The binder studied here covers a largely helical surface of a histidine kinase from a Myxococcales bacterium, where alanines and other nonpolar residues lie among charged side chains. All structures and outcomes described are predicted by computation, and none is measured.

Target sequence: MIELAVIVAAVGYGAYRLVRAQAEARRYLEEGQGEAPLELDHLTPPLKRLALETRTLRISLESPIRALRELGRADIARTQEDIDAVDHALMEATRAVGEWLREVDALAEIDRQRLEDVGGSPEPVRAALIAEHGAFERGRFRVEGRPNLDVRLGQVASELARIEAALQVRSRIYR

Starting minibinder, 65 residues: MSERRYRLVKALLAPFSRDPKRLRRYLEKPVIYKVVKARLRTFGFSDEEIEEMIEEALRRLEEEA

Structure prediction before any mutation:
Amino acid sequence: MIELAVIVAAVGYGAYRLVRAQAEARRYLEEGQGEAPLELDHLTPPLKRLALETRTLRISLESPIRALRELGRADIARTQEDIDAVDHALMEATRAVGEWLREVDALAEIDRQRLEDVGGSPEPVRAALIAEHGAFERGRFRVEGRPNLDVRLGQVASELARIEAALQVRSRIYR
Amino acid sequence: MSERRYRLVKALLAPFSRDPKRLRRYLEKPVIYKVVKARLRTFGFSDEEIEEMIEEALRRLEEEA
């Protein structure tokens, strides 16, 4: 009895520390970009989580986009290792966007309808992701064979910013 | 180095690789290093702090591997 209670408390404390550490890391990233705090009080729990994840994903795309732009500069020497690192980052970015889309698709109907009502449709993000795949062999990205990848990832980041902003809109009913 | 700073650097490096040996090689090259350094400057860190943060993060990642 006492041993089980100690084990449960230890697991609960470990989970609390993990959640808090993730929140702090996100806050550091947000502060470094000068981002305003998200207003979440008007959202259901699933939509609160989506808003935080949307911002996290948008911010996480900045390094891959910037690296693509640096690779495209005419005055910089590029190595195969630079290309490999950026290829990996593109694969991870595409996977992360796909996971975000699946999470949106998994929303309950009421939350999905709310997202649509505030103008936060995920369809422009889905369309941008499909266009990337339509120009590549399935399941593969190659930075050398993809002109304008920085523009297309920039479009994804821009659409995520719009969805993030849409989730900030308060309903007249809830004001 | 604080845990907050470690997690920030780890988050900036994670898109490029999860393998610290690969990350060390990538950071020897101009593109990835410039991107990571520029990003850390937007957080208000000095160049000296950035170099220390990157090296300490790589050491911690190697210990965890």

Target residues are always identified as such, and all others belong to the binder. Each trial edits the running best, which at first is the starting design.

## Trial 1: Leucine at 32

Ile32→Leu alters a third-helix residue that rests against target Ala85. The edited binder is predicted to underperform the running best, and it finds no reliable placement on the target. Leucine is as large and as nonpolar as isoleucine but branches farther from the backbone, so shape may matter here.

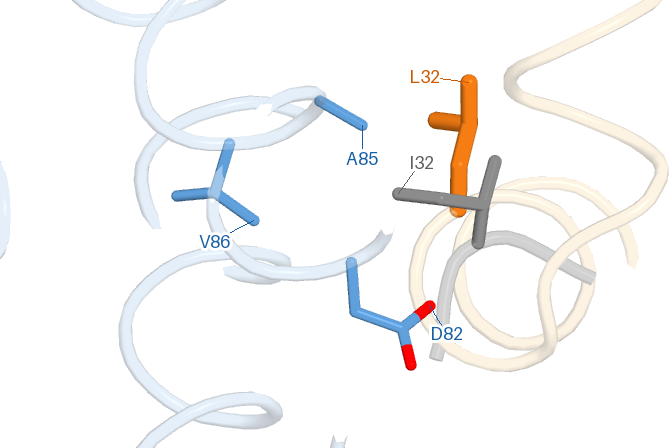
Ile32→Leu near target Asp82, Ala85 and Val86, with the old side chain gray, the new one orange and target residues blue. Here and below, any dashes link polar atoms that lie close in one sampled model; the text goes by what most predictions agree on, which may be fewer bonds.

## Trial 2: Methionine at 32

Ile32→Met places an unbranched chain at the same contact with target Ala85. Engineered into the running best, it loosens predicted binding and leaves the docking uncertain. Flexible methionine may be a poor substitute for a compact, more rigid side chain.

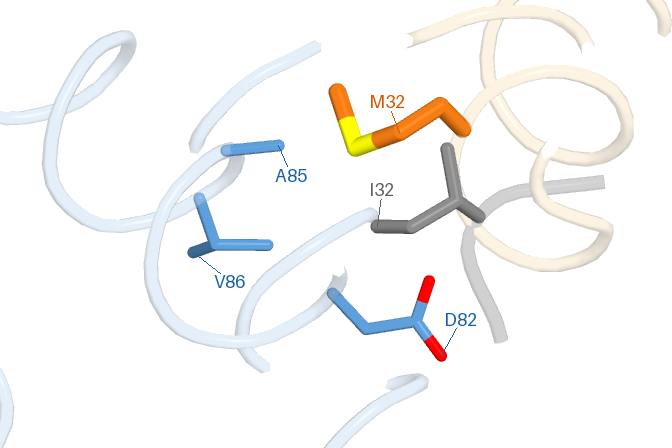
Ile32→Met near target Asp82, Ala85 and Val86.

## Trial 3: Positions 30, 32 and 35

Pro30→Leu, Ile32→Asn and Val35→Thr come together. Pro30 grazes target Ala77 and Asp82, Ile32 meets target Ala85, and Val35 lies against target Arg66 and Ala67. The substitutions reduce predicted affinity, and no dependable complex emerges. Making two nonpolar contacts polar is a plausible cause, though the edits cannot be separated.

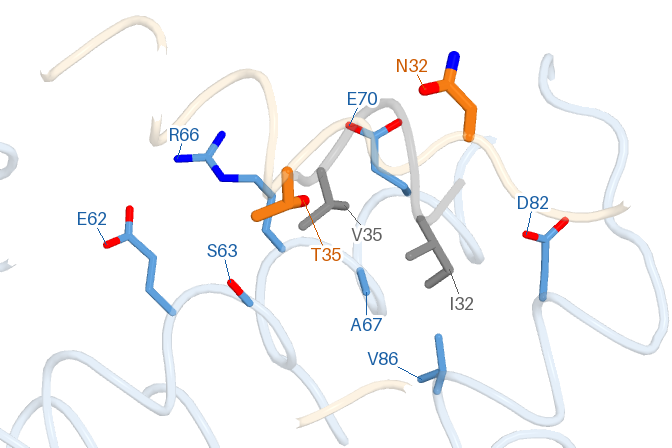
Val35→Thr and Ile32→Asn, overlaid on the earlier pose, near target Arg66, Ala67, Asp82 and Val86.

## Trial 4: Positions 7, 29 and 39

The edits are Arg7→Trp, Lys29→His and Arg39→His. Arg7 has no lasting contact, Lys29 touches target Glu81, and Arg39 forms a salt bridge with target Glu62. This binder is expected to underperform the running best. Its position on the target is unresolved, so contacts offer no explanation.

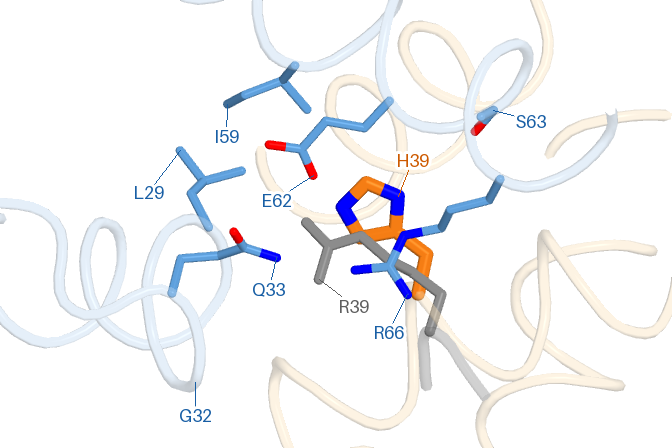
Arg39→His near target Ile59, Glu62, Ser63 and Arg66.

## Trial 5: Positions 11, 31 and 39

Ala11→Ile, Val31→Ile and Arg39→Asn are combined. Ala11 makes no consistent contact, Val31 touches target Leu71 and Asp82, and Arg39 pairs with target Glu62. Together the mutations greatly tighten predicted binding, and all three enter the new running best.

Ile11 now reaches target Thr56, Ile59 and Ser60, while Ile31 meets target Ile76, Arg78 and Asp82. Asn39 lies against target Glu62 and hydrogen-bonds to target Arg66. The binder shifts, losing the contact of Lys29 with target Glu81, while Pro15 gains contacts with target Ser60 and Ala89 and a backbone hydrogen bond to target His88. More buried nonpolar surface and one less positive charge beside target Arg66 may both help, but no edit can be credited alone.

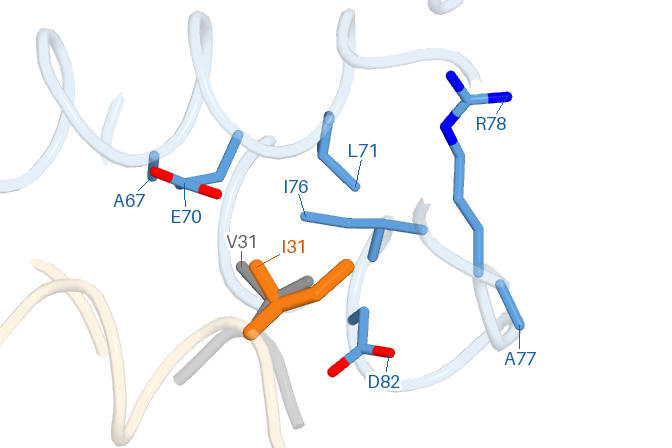
Val31→Ile near target Leu71, Ile76, Arg78 and Asp82.

## Trial 6: Positions 15, 17 and 49

This trial makes Pro15→Ile, Ser17→Pro and Glu49→Asp. Pro15 nestles among target Ser60, Ser63, Pro64 and Ala89, and its backbone hydrogen-bonds to target His88 and Ala89. Ser17 brushes target His88, and Glu49 forms a salt bridge with target Arg26. The substitutions sharply reduce predicted affinity, leaving no credible binding mode. Removing one proline and adding another may distort the backbone at the end of the first helix.

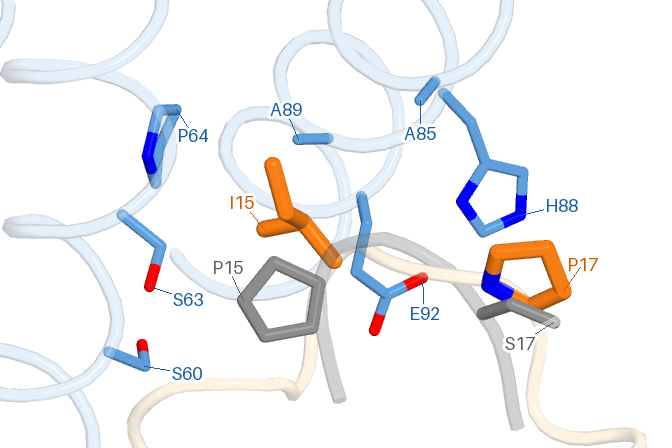
Pro15→Ile and Ser17→Pro, overlaid on the earlier pose, near target Ser60, Pro64, His88 and Ala89.

## Trial 7: Asparagine at 32

Ile32→Asn is now tried alone, at the contact with target Ala85. The binder is predicted to underperform the running best by a wide margin, and it cannot be placed with any certainty. An amide would probably shed water here without finding a hydrogen-bond partner.

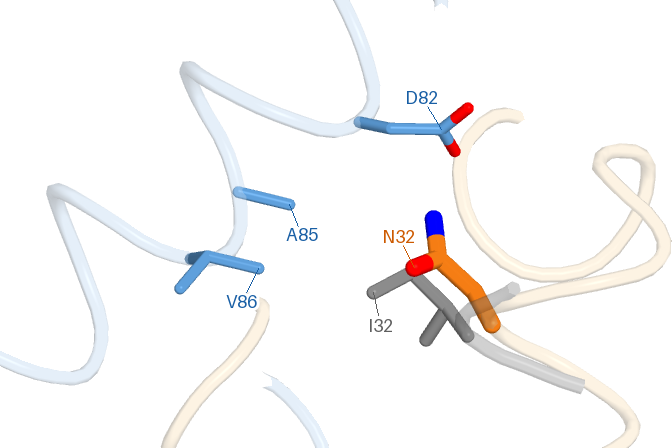
Ile32→Asn, overlaid on the earlier pose, near target Asp82, Ala85 and Val86.

## Trial 8: Lysine at 18

Arg18→Lys changes a loop residue that forms a salt bridge with target Glu92 but sits near the like charge of target Arg95. The mutation roughly preserves predicted binding and is not kept. Lys18 holds no stable contact, so the lost attraction and the relieved repulsion may cancel.

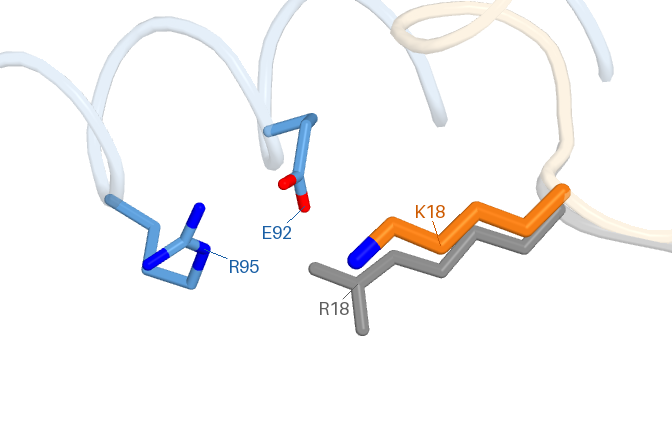
Arg18→Lys near target Glu92 and Arg95.

## Trial 9: Positions 4, 15 and 32

Arg4→Tyr, Pro15→Thr and Ile32→Met replace residues that touch, respectively, target Glu30 and Glu31, the target patch around Ser63 and Ala89, and target Ala85. The substitutions reduce computed affinity.

In a shifted pose, Tyr4 hydrogen-bonds to the backbone of target Gln33, and Met32 reaches target Ala67, Ala85 and Val86. However, Thr15 lacks the backbone hydrogen bonds of Pro15, and Phe16 loses target Ala67, Ala85 and Ala89. The new contacts apparently fail to compensate for this disturbed center.

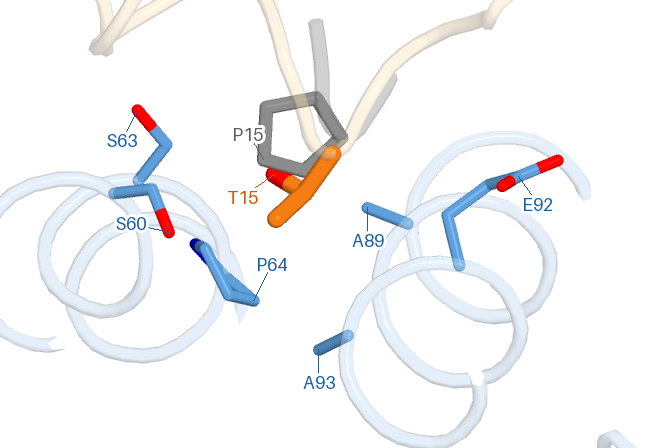
Pro15→Thr near target Ser60, Pro64, Ala89 and Ala93.

## Trial 10: Serine at 34

Lys34→Ser removes a side chain that forms a salt bridge with target Glu70, close to the positive target Arg73. In the prediction, this binder about matches the running best, which is retained. Ser34 makes no persistent contact, suggesting that a salt bridge beside a like charge is worth little.

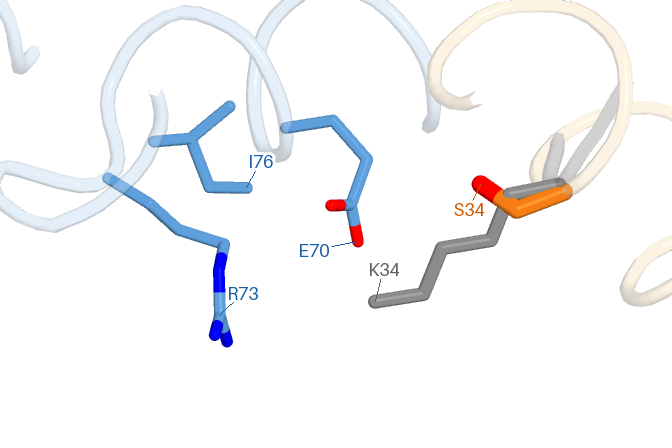
Lys34→Ser near target Glu70, Arg73 and Ile76.

## Trial 11: Positions 4, 32 and 34

Arg4→Ser, Ile32→Pro and Lys34→Ala alter the contacts with target Glu30 and Glu31, target Ala85, and target Glu70, respectively. The mutations greatly loosen predicted binding, and the docking becomes unreliable. Proline is the likeliest cause, since it can disrupt the third helix, but it is not tested alone.

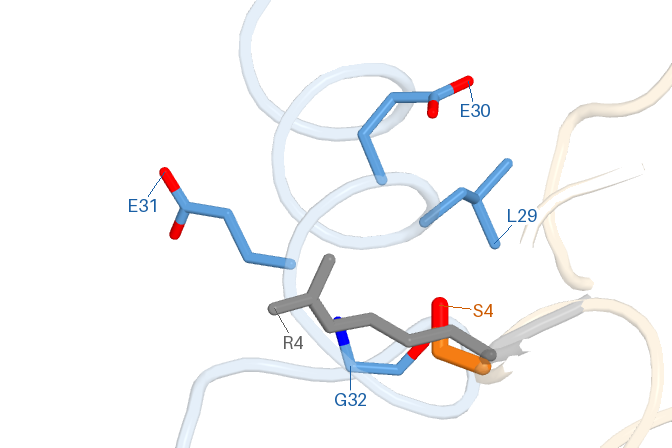
Arg4→Ser, overlaid on the earlier pose, near target Leu29, Glu30, Glu31 and Gly32.

## Trial 12: Tyrosine at 43

Phe43→Tyr adds a hydroxyl to a third-helix ring that lies against target Gly34, Glu35 and Ile59. The substitution enhances predicted affinity and is carried forward in the new running best.

Tyr43 touches target Glu35 and Glu62 and hydrogen-bonds to the latter. Asn39 gains a hydrogen bond to the backbone of target Glu62, although Val35 loses contact with target Ser63. Tyrosine probably suits this acidic edge because it keeps the ring while offering a donor to a carboxylate.

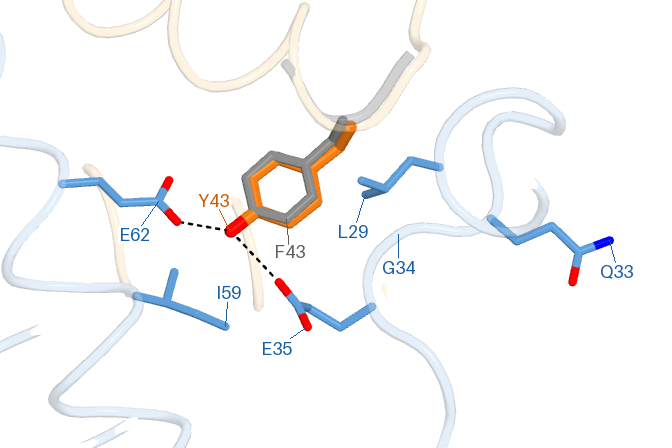
Phe43→Tyr near target Glu35, Ile59 and Glu62.

## Trial 13: Tyrosine at 44

Gly44→Tyr enlarges a loop residue that only skims target Leu29 and Gly32. The binder is expected to roughly match the running best, and the edit is set aside. Tyr44 meets target Leu29 and Glu30, but this peripheral contact seems to add little.

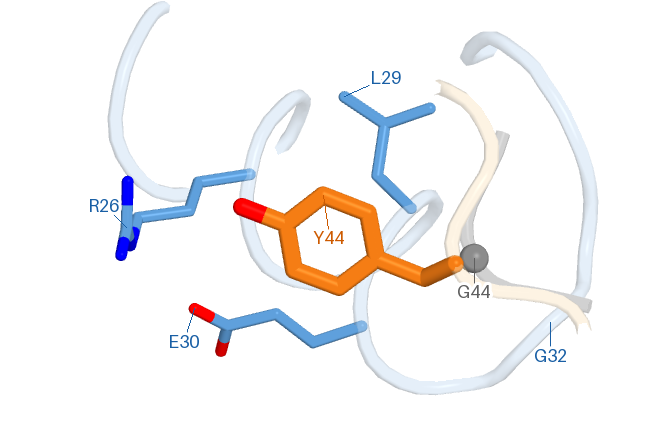
Gly44→Tyr near target Leu29, Glu30 and Gly32.

## Trial 14: Positions 12, 32 and 44

The edits are Leu12→His, Ile32→Phe and Gly44→Ile. Leu12 touches target Ile59 and hydrogen-bonds through its backbone to target Ser63, Ile32 meets target Ala85, and Gly44 grazes the target around Leu29. The mutations loosen predicted binding considerably.

His12 keeps the backbone bond but trades target Ile59 for Glu62. Phe32 spreads across target Asp82, Ala85 and Val86, and Ile44 touches target Leu29. Meanwhile, Pro15 loses both backbone hydrogen bonds and Phe16 loses target Ala85. The bulky Phe32 may crowd the center, or histidine may be too polar for target Ile59.

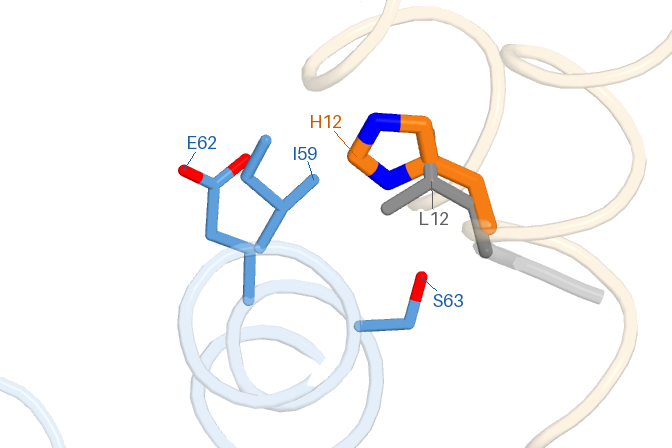
Leu12→His near target Ile59, Glu62 and Ser63.

## Trial 15: Leucine at 16

Phe16→Leu replaces a first-helix residue that spans target Ser63, Ala67, Ala85 and Ala89 and makes a backbone hydrogen bond to target His88. The substitution strongly reduces predicted affinity.

Leu16 only brushes target His88 and Ala89. Leu12 also loses target Ile59, and Pro15 loses its backbone bonds, despite a new salt bridge between Arg5 and target Glu30. The target's small alanines seem to leave a hollow that a broad ring fills, thereby seating the neighboring residues.

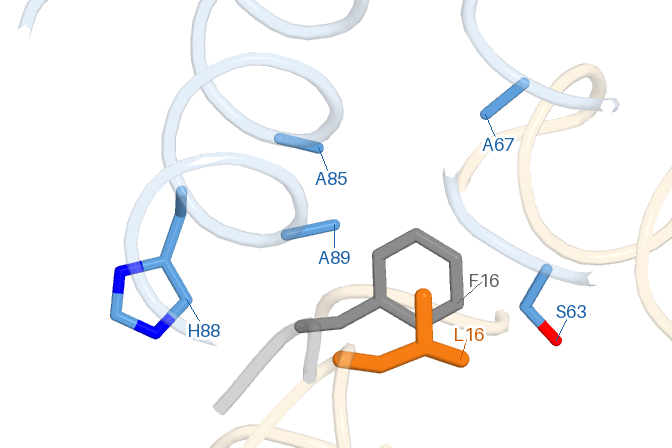
Phe16→Leu near target Ser63, Ala67, Ala85, His88 and Ala89.

## Trial 16: Leucine at 38

Ala38→Leu enlarges a third-helix residue beside target Arg66. The binder is predicted to about match the running best and is not adopted. Leu38 touches the same arginine, and Val35 regains target Ser63, so the extra bulk appears tolerated but unnecessary.

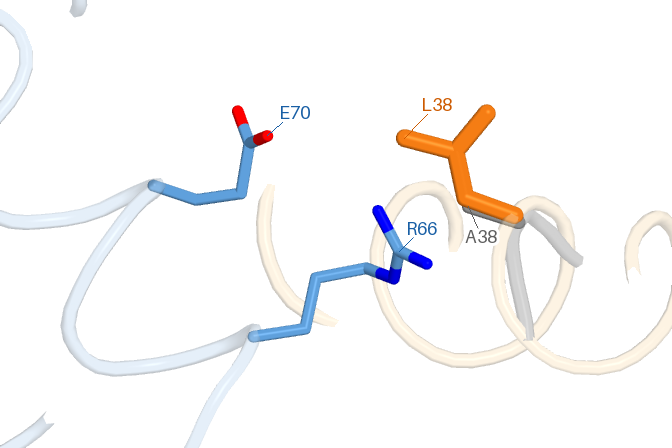
Ala38→Leu near target Arg66 and Glu70.

## Trial 17: Glutamine at 4

Arg4→Gln removes a charge from a residue that now only grazes target Gln33. The mutation essentially preserves predicted binding and is not kept. Gln4 settles against that same residue, at a margin where charge seems unimportant.

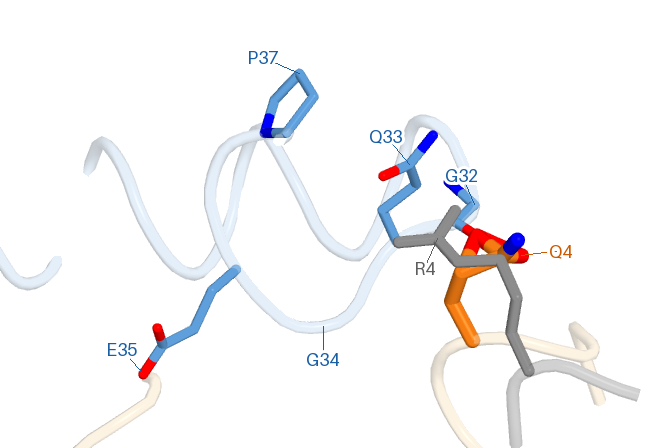
Arg4→Gln near target Gly32, Gln33 and Gly34.

## What the target favors

The best design overall, from trial 12, carries Ala11→Ile, Val31→Ile, Arg39→Asn and Phe43→Tyr. It is predicted to bind far better than the starting design, with a confidently modelled interface.

Final sequence: MSERRYRLVKILLAPFSRDPKRLRRYLEKPIIYKVVKANLRTYGFSDEEIEEMIEEALRRLEEEA

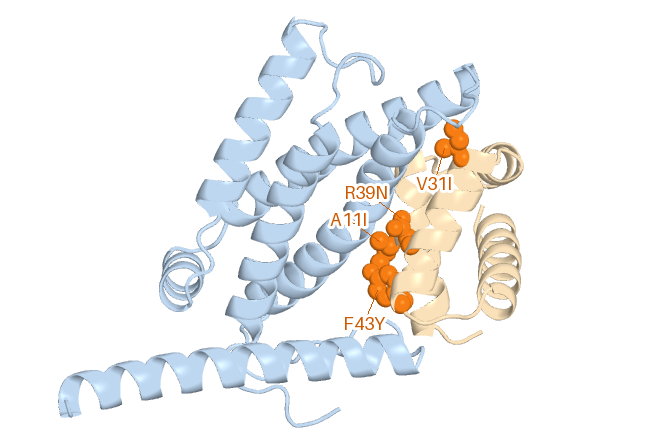
The final complex, with the target pale blue, the binder pale orange and the side chains that differ from the start as orange spheres.

The predictions favor a closely fitted nonpolar center, with the aromatic Phe16 over target Ala67, Ala85 and Ala89, and the branched Ile32 against target Ala85. Around it, they favor nonpolar Ile11 and Leu12 at target Ile59, Pro15 near target His88 and Ala89, Ile31 at target Ile76, and Val35 at target Ala67, although these positions are only changed in combination. Near target Glu62 and Arg66, neutral hydrogen-bonding side chains are preferred, with clearer evidence for Tyr43 than for Asn39.

Single edits at positions 4, 18, 34, 38 and 44 make little predicted difference. The changes to avoid are shrinking Phe16, replacing Ile32 even with a similar residue, and disturbing the backbone hydrogen bonds around Pro15.